The starting design is a nanobody that lays its CDR3 along the N-terminal loop of its target, a MerR HTH family regulatory protein from Gemmiger formicilis. All structures and binding outcomes here are computational predictions, not measurements.

Target sequence: MPEDMKKLFQITEAARACSLSRSTLLRLEEKGLLTPAYTAPDSGRRYYDNHNVARIIQIEKLKAMGLC

Starting nanobody: QVQLVESGGGLVQAGASLRLSCAASGSIDDSSFKEMGWYRQAPGKQRELVAAISAGDGSTNYADSVKGRFTISRDRAKNMVYLQMNSLKPEDTAVYYCNFVFDEGGELYLSWGQGTQVTVSS

Computed backbone of the complex, before any changes:
């Protein structure tokens, strides 16, 4: 079964989970490499899911191997 | 646990209308709903917001590209969310996903449907 409900993380929590800074996550979004799972329309606050975290980790692996 | 099922997609000609439905099932308290929305993803593009409706005051938010043509609405009693799509254009071709955002114990949770294809031919 696909996951029915996934906990969302704010940018600080997502950054901590990936051992990265907030600025790094914002740069990934600016480059089109990361799209937050949910952006609150009233505040513009970004929220991230487990798929986002997995993608960030994948991107970091490629960087560590010298790939862009 | 919440499960979302979209329906109502199909192949239509430009200028036609479609109505998408999203049925939510599972044991979750209605008071936990924060927002319901429709997103779409065309091949090679990122998923983008189409329309959202607040569970609180019912306020809506639309992408500029669909304003005046699409309407989001909610049937609270049936746990349904709808997207009425009028004056469809080939540019609206995409897989459409619904989502629900929940507030449980101070944490936010999100559930996505599996998507329904909308294809608009010229």
């Amino acid at each position: 079964m696909p996951e029915d409900m996934k906990k969302l993380f704010q940018i600080t929590e997502a950054a901590r989970a990936c051992s990265l800074s907030r600025s790094t996550l914002l740069r990934l979004e600016e480059k089109g490499l990361l799209t937050p799972a949910y952006t609150a329309p009233d505040s513009g606050r970004r929220y991230y899911d487990n798929h986002n975290v997995a993608r960030i980790i994948q991107i970091e692996k490629l960087k560590a191997m010298g790939l862009c | 646990q919440v499960q979302l099922v979209e329906s109502g997609g199909g192949l239509v000609q430009a200028g036609a209308s479609l109505r998408l439905s999203c049925a939510a099932s599972g044991s979750i308290d209605d008071s936990s709903f924060k927002e319901m929305g429709w997103y779409r993803q065309a091949p090679g593009k990122q998923r983008e917001l189409v329309a959202a409706i607040s569970a609180g005051d019912g306020s809506t938010n639309y992408a500029d590209s669909v304003k005046g043509r699409f309407t989001i609405s909610r049937d609270r009693a049936k746990n349904m969310v709808y997207l009425q799509m009028n004056s469809l254009k080939p540019e609206d071709t995409a897989v459409y996903y619904c989502n629900f955002v929940f507030d449980e114990g101070g944490e936010l949770y999100l559930s996505w449907g599996q998507g329904t294809q909308v294809t608009v031919s010229s």

Numbering is sequential along each chain, not by an antibody scheme. Binder Leu108 and Leu110 form backbone hydrogen bonds with target Leu8 and Lys6, respectively, and between them Tyr109 rests on target Met5, Lys6 and Lys7. At a second patch, binder Glu35 and Val101 meet target Tyr38. Each variant mutates the parent sequence, meaning the best binder so far.

## Variant 1: position 109

The mutation p.Tyr109His shrinks the ring lying on target Met5, Lys6 and Lys7. The result is a looser predicted binder than the parent sequence. No reliable pose emerges, but histidine plausibly offers too little nonpolar surface.

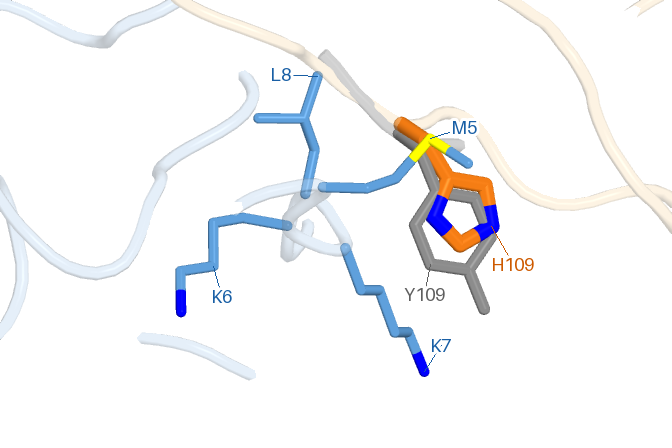
Binder p.Tyr109His (old side chain gray, new orange) beside target Met5 to Leu8 (blue). Only one of the repeated predictions is pictured each time, with dashes for its possible hydrogen bonds; the description keeps to bonds found in a majority of the models.

## Variant 2: positions 108–110

Here p.Leu108Tyr, p.Tyr109Leu and p.Leu110Ile alter the segment contacting target Met5 to Leu8 and Tyr47. Predicted recognition is about unchanged, and the parent sequence stays. The backbone bonds persist, Tyr108 additionally reaches target Tyr38, and Leu109 keeps tyrosine's partners, suggesting that 109 need not be aromatic in this setting.

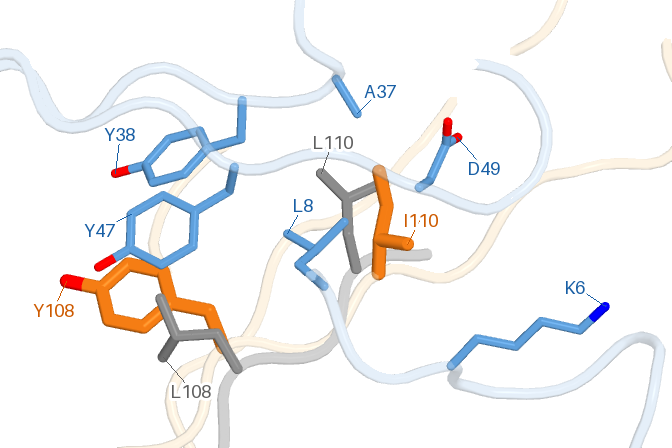
Binder p.Leu108Tyr and p.Leu110Ile near target Lys6, Leu8, Tyr38 and Tyr47.

## Variant 3: positions 102, 108 and 109

The mutations p.Phe102Tyr, p.Leu108Tyr and p.Tyr109Thr replace residues that together cover target Met5 to Leu8 and Tyr47. There is reason to expect much weaker binding, and the complex cannot be placed reliably. Since Tyr108 is tolerated in variant 2, suspicion falls on the small, polar Thr109 or the added hydroxyl at 102.

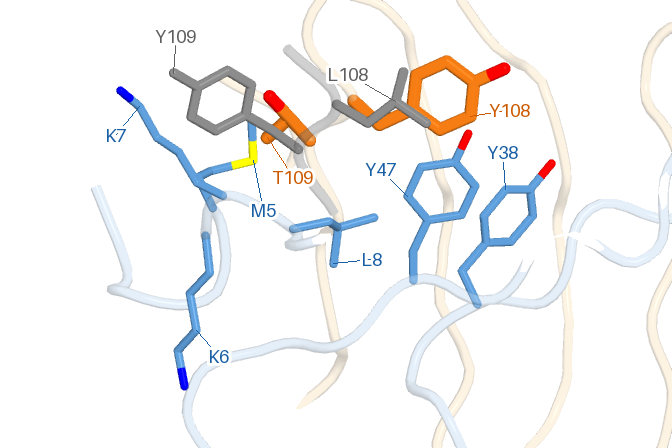
Binder p.Leu108Tyr and p.Tyr109Thr near target Met5 to Leu8, Tyr38 and Tyr47.

## Variant 4: positions 54, 107 and 110

This variant combines p.Ser54Tyr, at a site without steady contact, with p.Glu107Asp and p.Leu110Val, where the old side chains meet target Lys7 and Leu8. Predicted binding essentially does not move, so none is retained. Tyr54 gains target Tyr38 and Pro41, while the shorter Asp107 and Val110 preserve the salt bridge and packing, respectively.

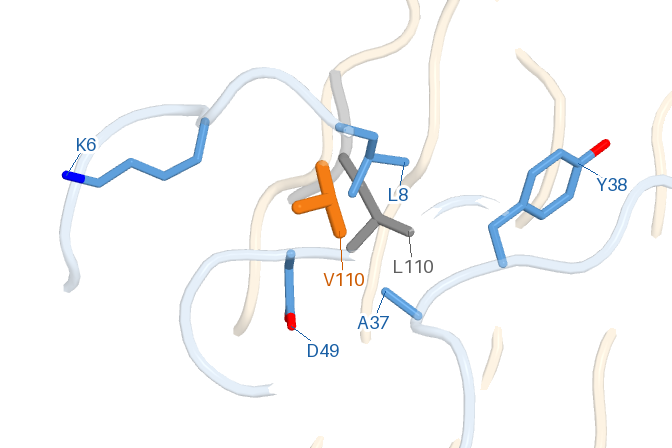
Binder p.Leu110Val near target Lys6, Leu8 and Tyr38.

## Variant 5: position 109

Under evaluation is p.Tyr109Lys, which removes the ring from target Met5, Lys6 and Lys7. The nanobody is predicted to bind more loosely and has no dependable pose. A positive charge probably suits these neighbouring target lysines poorly.

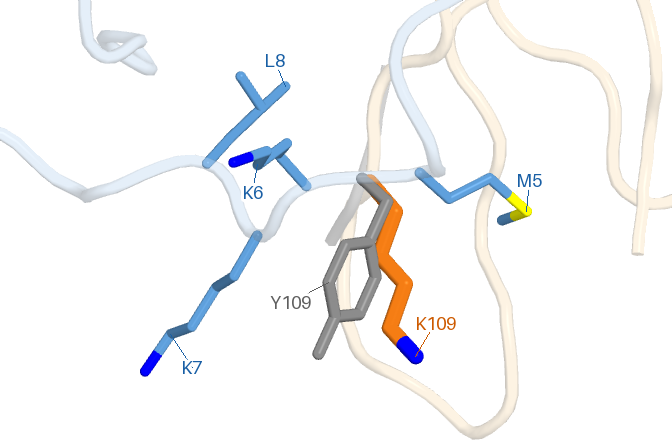
Binder p.Tyr109Lys beside target Met5 to Leu8.

## Variant 6: positions 54, 104 and 109

The mutations p.Ser54Asn and p.Glu104Leu change residues lacking steady contacts, while p.Tyr109Trp enlarges the ring on target Met5, Lys6 and Lys7. Predicted recognition is better, and this becomes the parent sequence. Trp109 keeps those partners, whereas Asn54 and Leu104 only graze target Asp42 and Met5. Binder Leu49 and Ala52 also gain target Pro41. The broad indole may cover the methionine and lysine carbon chains better, although its contribution is not isolated.

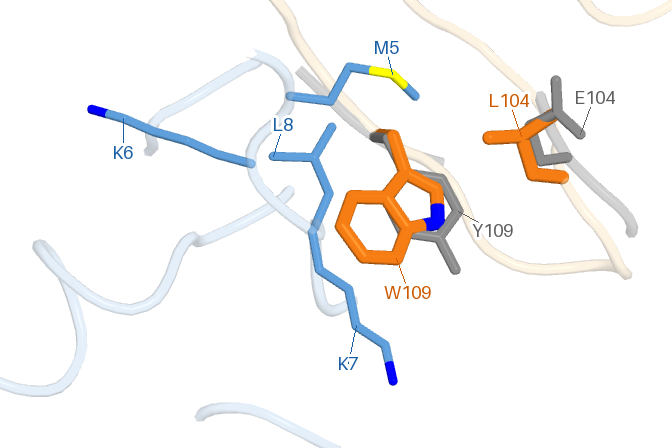
Binder p.Tyr109Trp and p.Glu104Leu beside target Met5 to Leu8.

## Variant 7: position 108

With p.Leu108Glu, an acid replaces the leucine lying against target Leu8 and Tyr47. Binding is expected to weaken. Glu108 keeps the backbone bond and hydrogen-bonds to target Gln10, but no longer packs against Leu8. The polar gain apparently fails to repay the hydrophobic loss.

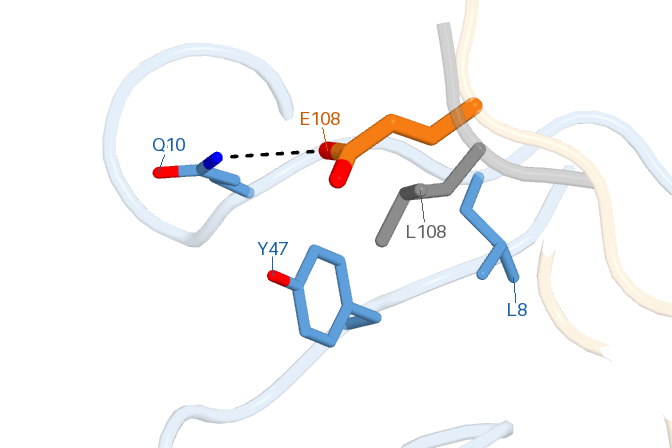
Binder p.Leu108Glu among target Leu8, Gln10 and Tyr47.

## Variant 8: position 104

The mutation p.Leu104Ile reshapes a side chain that just brushes target Met5. In essence, predicted binding stays put, as does the parent sequence. Ile104 only skims target Met1 and Met5, consistent with a peripheral position.

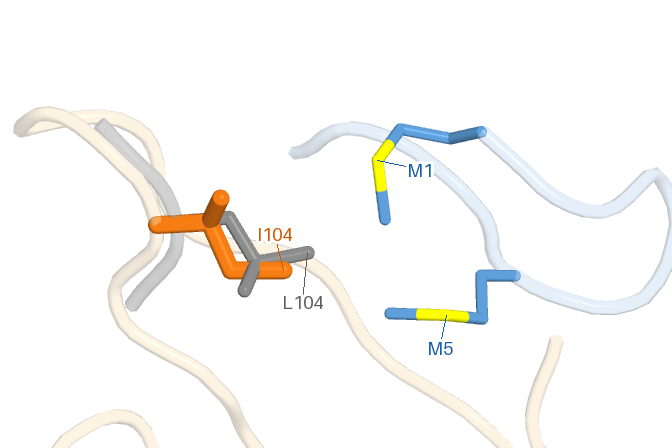
Binder p.Leu104Ile near target Met1 and Met5.

## Variant 9: positions 28, 61 and 101

Next come p.Ile28Val, p.Asn61Gln and p.Val101Ser, at residues touching target Met5 (lightly), Pro41 and Tyr38, respectively. The result is a looser predicted binder. Each new residue keeps its partner, but binder Leu108 loses its packing against target Leu8. That shift, or a polar serine against Tyr38, may outweigh new hydrogen bonds to target Asp42.

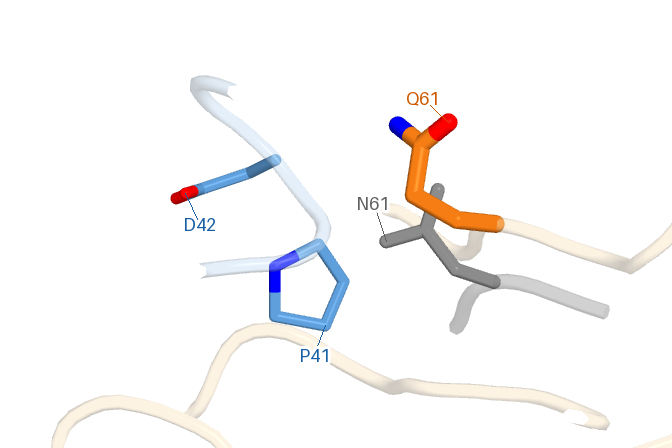
Binder p.Asn61Gln near target Pro41 and Asp42.

## Variant 10: positions 61, 104 and 109

The mutations p.Asn61Trp, p.Leu104Phe and p.Trp109Gln alter contacts with target Pro41 and the Met5 to Lys7 stretch. Predicted recognition is far poorer, without a trustworthy pose. Trading the indole for a polar amide is a likely contributor, though the bulkier residues at 61 and 104 could also interfere.

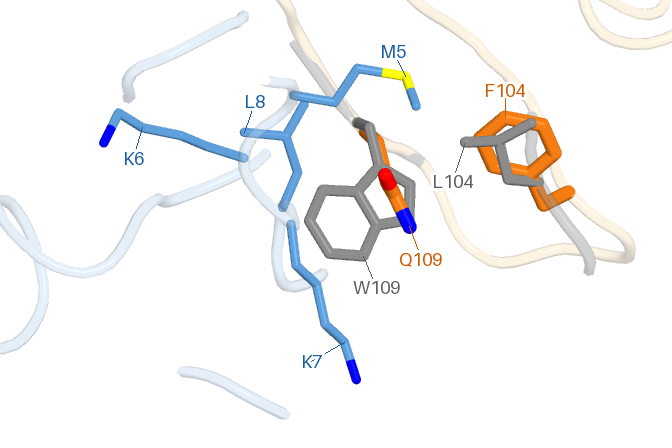
Binder p.Trp109Gln and p.Leu104Phe beside target Met5 to Leu8.

## Variant 11: positions 109–111

Here p.Trp109Gln, p.Leu110Trp and p.Ser111Ile rewrite the segment running along target Asp4 to Leu8, where Ser111 makes only glancing contact. There is reason to expect far weaker binding. No pose is credible, so lost packing at 109 and crowding at 110 remain conjectures.

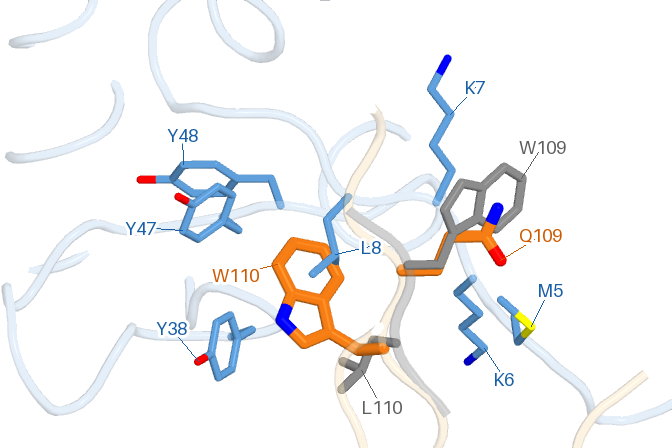
Binder p.Leu110Trp and p.Trp109Gln, superimposed on the parent pose, near target Met5 to Leu8, Tyr38 and Tyr47.

## Variant 12: position 35

The CDR1 mutation p.Glu35Tyr replaces a glutamate that hydrogen-bonds to target Tyr38 and touches Pro41. It pushes predicted binding upward and enters the parent sequence. Tyr35 lies against target Tyr38, Ala40, Pro41 and Asp42 and hydrogen-bonds to Asp42, as binder Asn54 now does. The ring seems to complement this largely nonpolar patch, and removing a charge near Asp42 may also help.

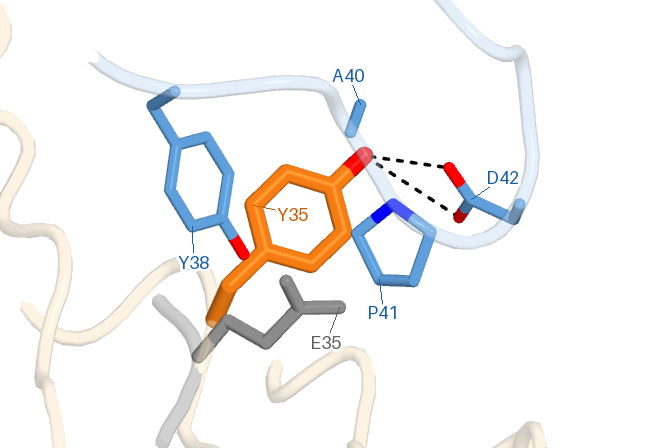
Binder p.Glu35Tyr against target Tyr38, Ala40, Pro41 and Asp42.

## Variant 13: positions 35, 102 and 109

The mutations p.Tyr35Phe, p.Phe102Gly and p.Trp109Tyr trim aromatic residues on the target's Tyr38 patch and Met5 loop. The resulting binder is predicted to be looser than the parent sequence. Phe35 still packs but cannot bond to target Asp42, Gly102 leaves target Met5, and Tyr109 lacks the contact with target Lys6. Any of these losses could contribute.

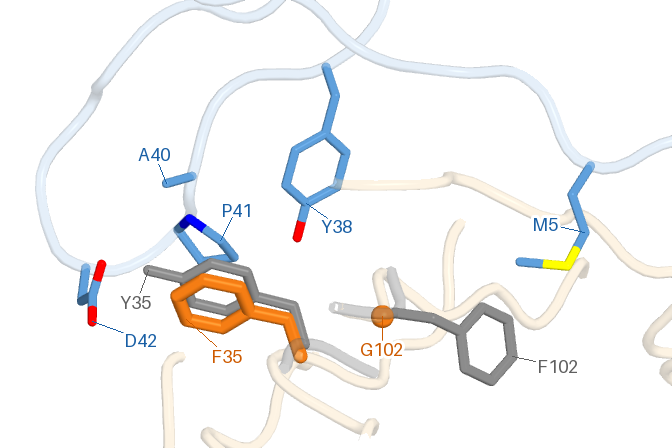
Binder p.Tyr35Phe and p.Phe102Gly with target Met5, Tyr38, Pro41 and Asp42.

## Variant 14: positions 61, 107 and 110

This variant carries p.Asn61Leu at target Pro41, p.Glu107Asp at target Lys7, and p.Leu110Arg where leucine meets target Leu8 and Tyr38. Predicted recognition is much poorer. Arg110 gains a salt bridge with target Asp49 but loses Tyr38, while Asp107 sits near the like-charged target Glu13. Because variant 4 tolerates Asp107, a charge in the hydrophobic site at 110 is the likelier cause, though Leu61 is not excluded.

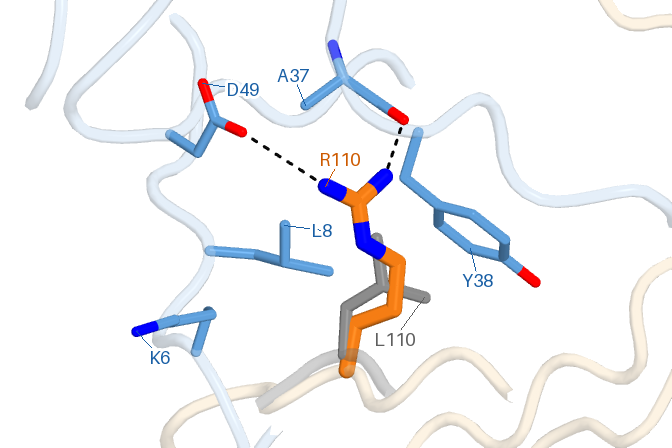
Binder p.Leu110Arg among target Leu8, Ala37, Tyr38 and Asp49.

## Variant 15: position 30

The mutation p.Asp30Ser removes a CDR1 charge with no steady target partner. Binding is expected to be neither stronger nor weaker, and the mutation is not kept. Ser30 likewise stays out of the interface.

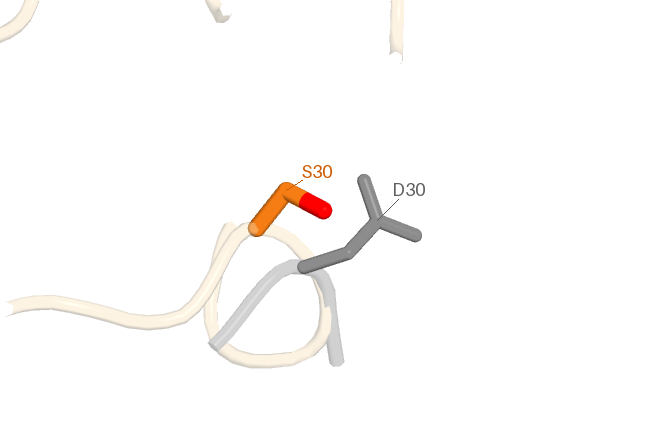
Binder p.Asp30Ser, with no target residue close enough to show.

## Variant 16: positions 33, 34 and 107

The mutations p.Phe33Ile and p.Lys34Arg affect residues without steady contacts, while p.Glu107Gly removes a salt bridge to target Lys7. Together they push predicted binding upward and are retained. Ile33 and Arg34 remain unengaged, and Gly107 only grazes Lys7, so these contacts do not explain the gain.

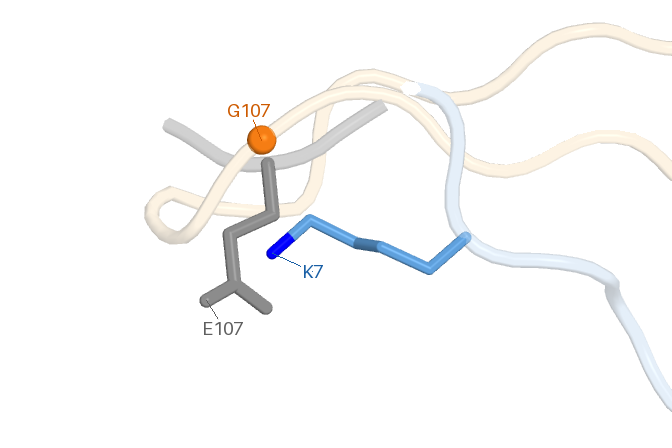
Binder p.Glu107Gly beside target Lys7.

## What the predictions favor

Variant 16 is the best design overall. It is predicted to bind far better than the starting nanobody, with moderate confidence in its modelled interface, and carries p.Phe33Ile, p.Lys34Arg, p.Glu35Tyr, p.Ser54Asn, p.Glu104Leu, p.Glu107Gly and p.Tyr109Trp.

Final sequence: QVQLVESGGGLVQAGASLRLSCAASGSIDDSSIRYMGWYRQAPGKQRELVAAINAGDGSTNYADSVKGRFTISRDRAKNMVYLQMNSLKPEDTAVYYCNFVFDLGGGLWLSWGQGTQVTVSS

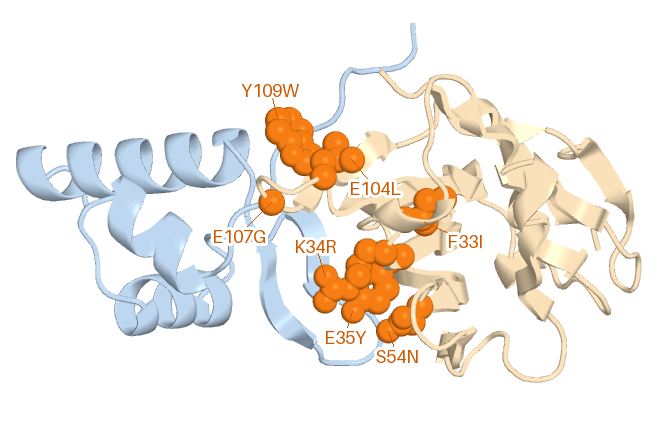
The final complex, with the target pale blue, the binder pale orange and side chains differing from the start as orange spheres.

The predictions favor a binder that holds two patches. Along the target's N-terminal loop, binder positions 108 and 110 supply backbone hydrogen bonds and suit hydrophobic side chains such as leucine. Position 109 needs ample nonpolar surface, with tryptophan in the best design, while Phe102 helps cover target Met5. At target Tyr38 to Asp42, binder Tyr35 provides both a ring and a hydrogen bond, supported by Val101, Ala52, Asn54 and Asn61.

Polar or charged replacements at 109, an acid at 108 and probably arginine or tryptophan at 110 are best avoided. The salt bridge from 107 appears dispensable, and new polar contacts are not predicted to make up for lost packing against target Leu8 and Tyr38.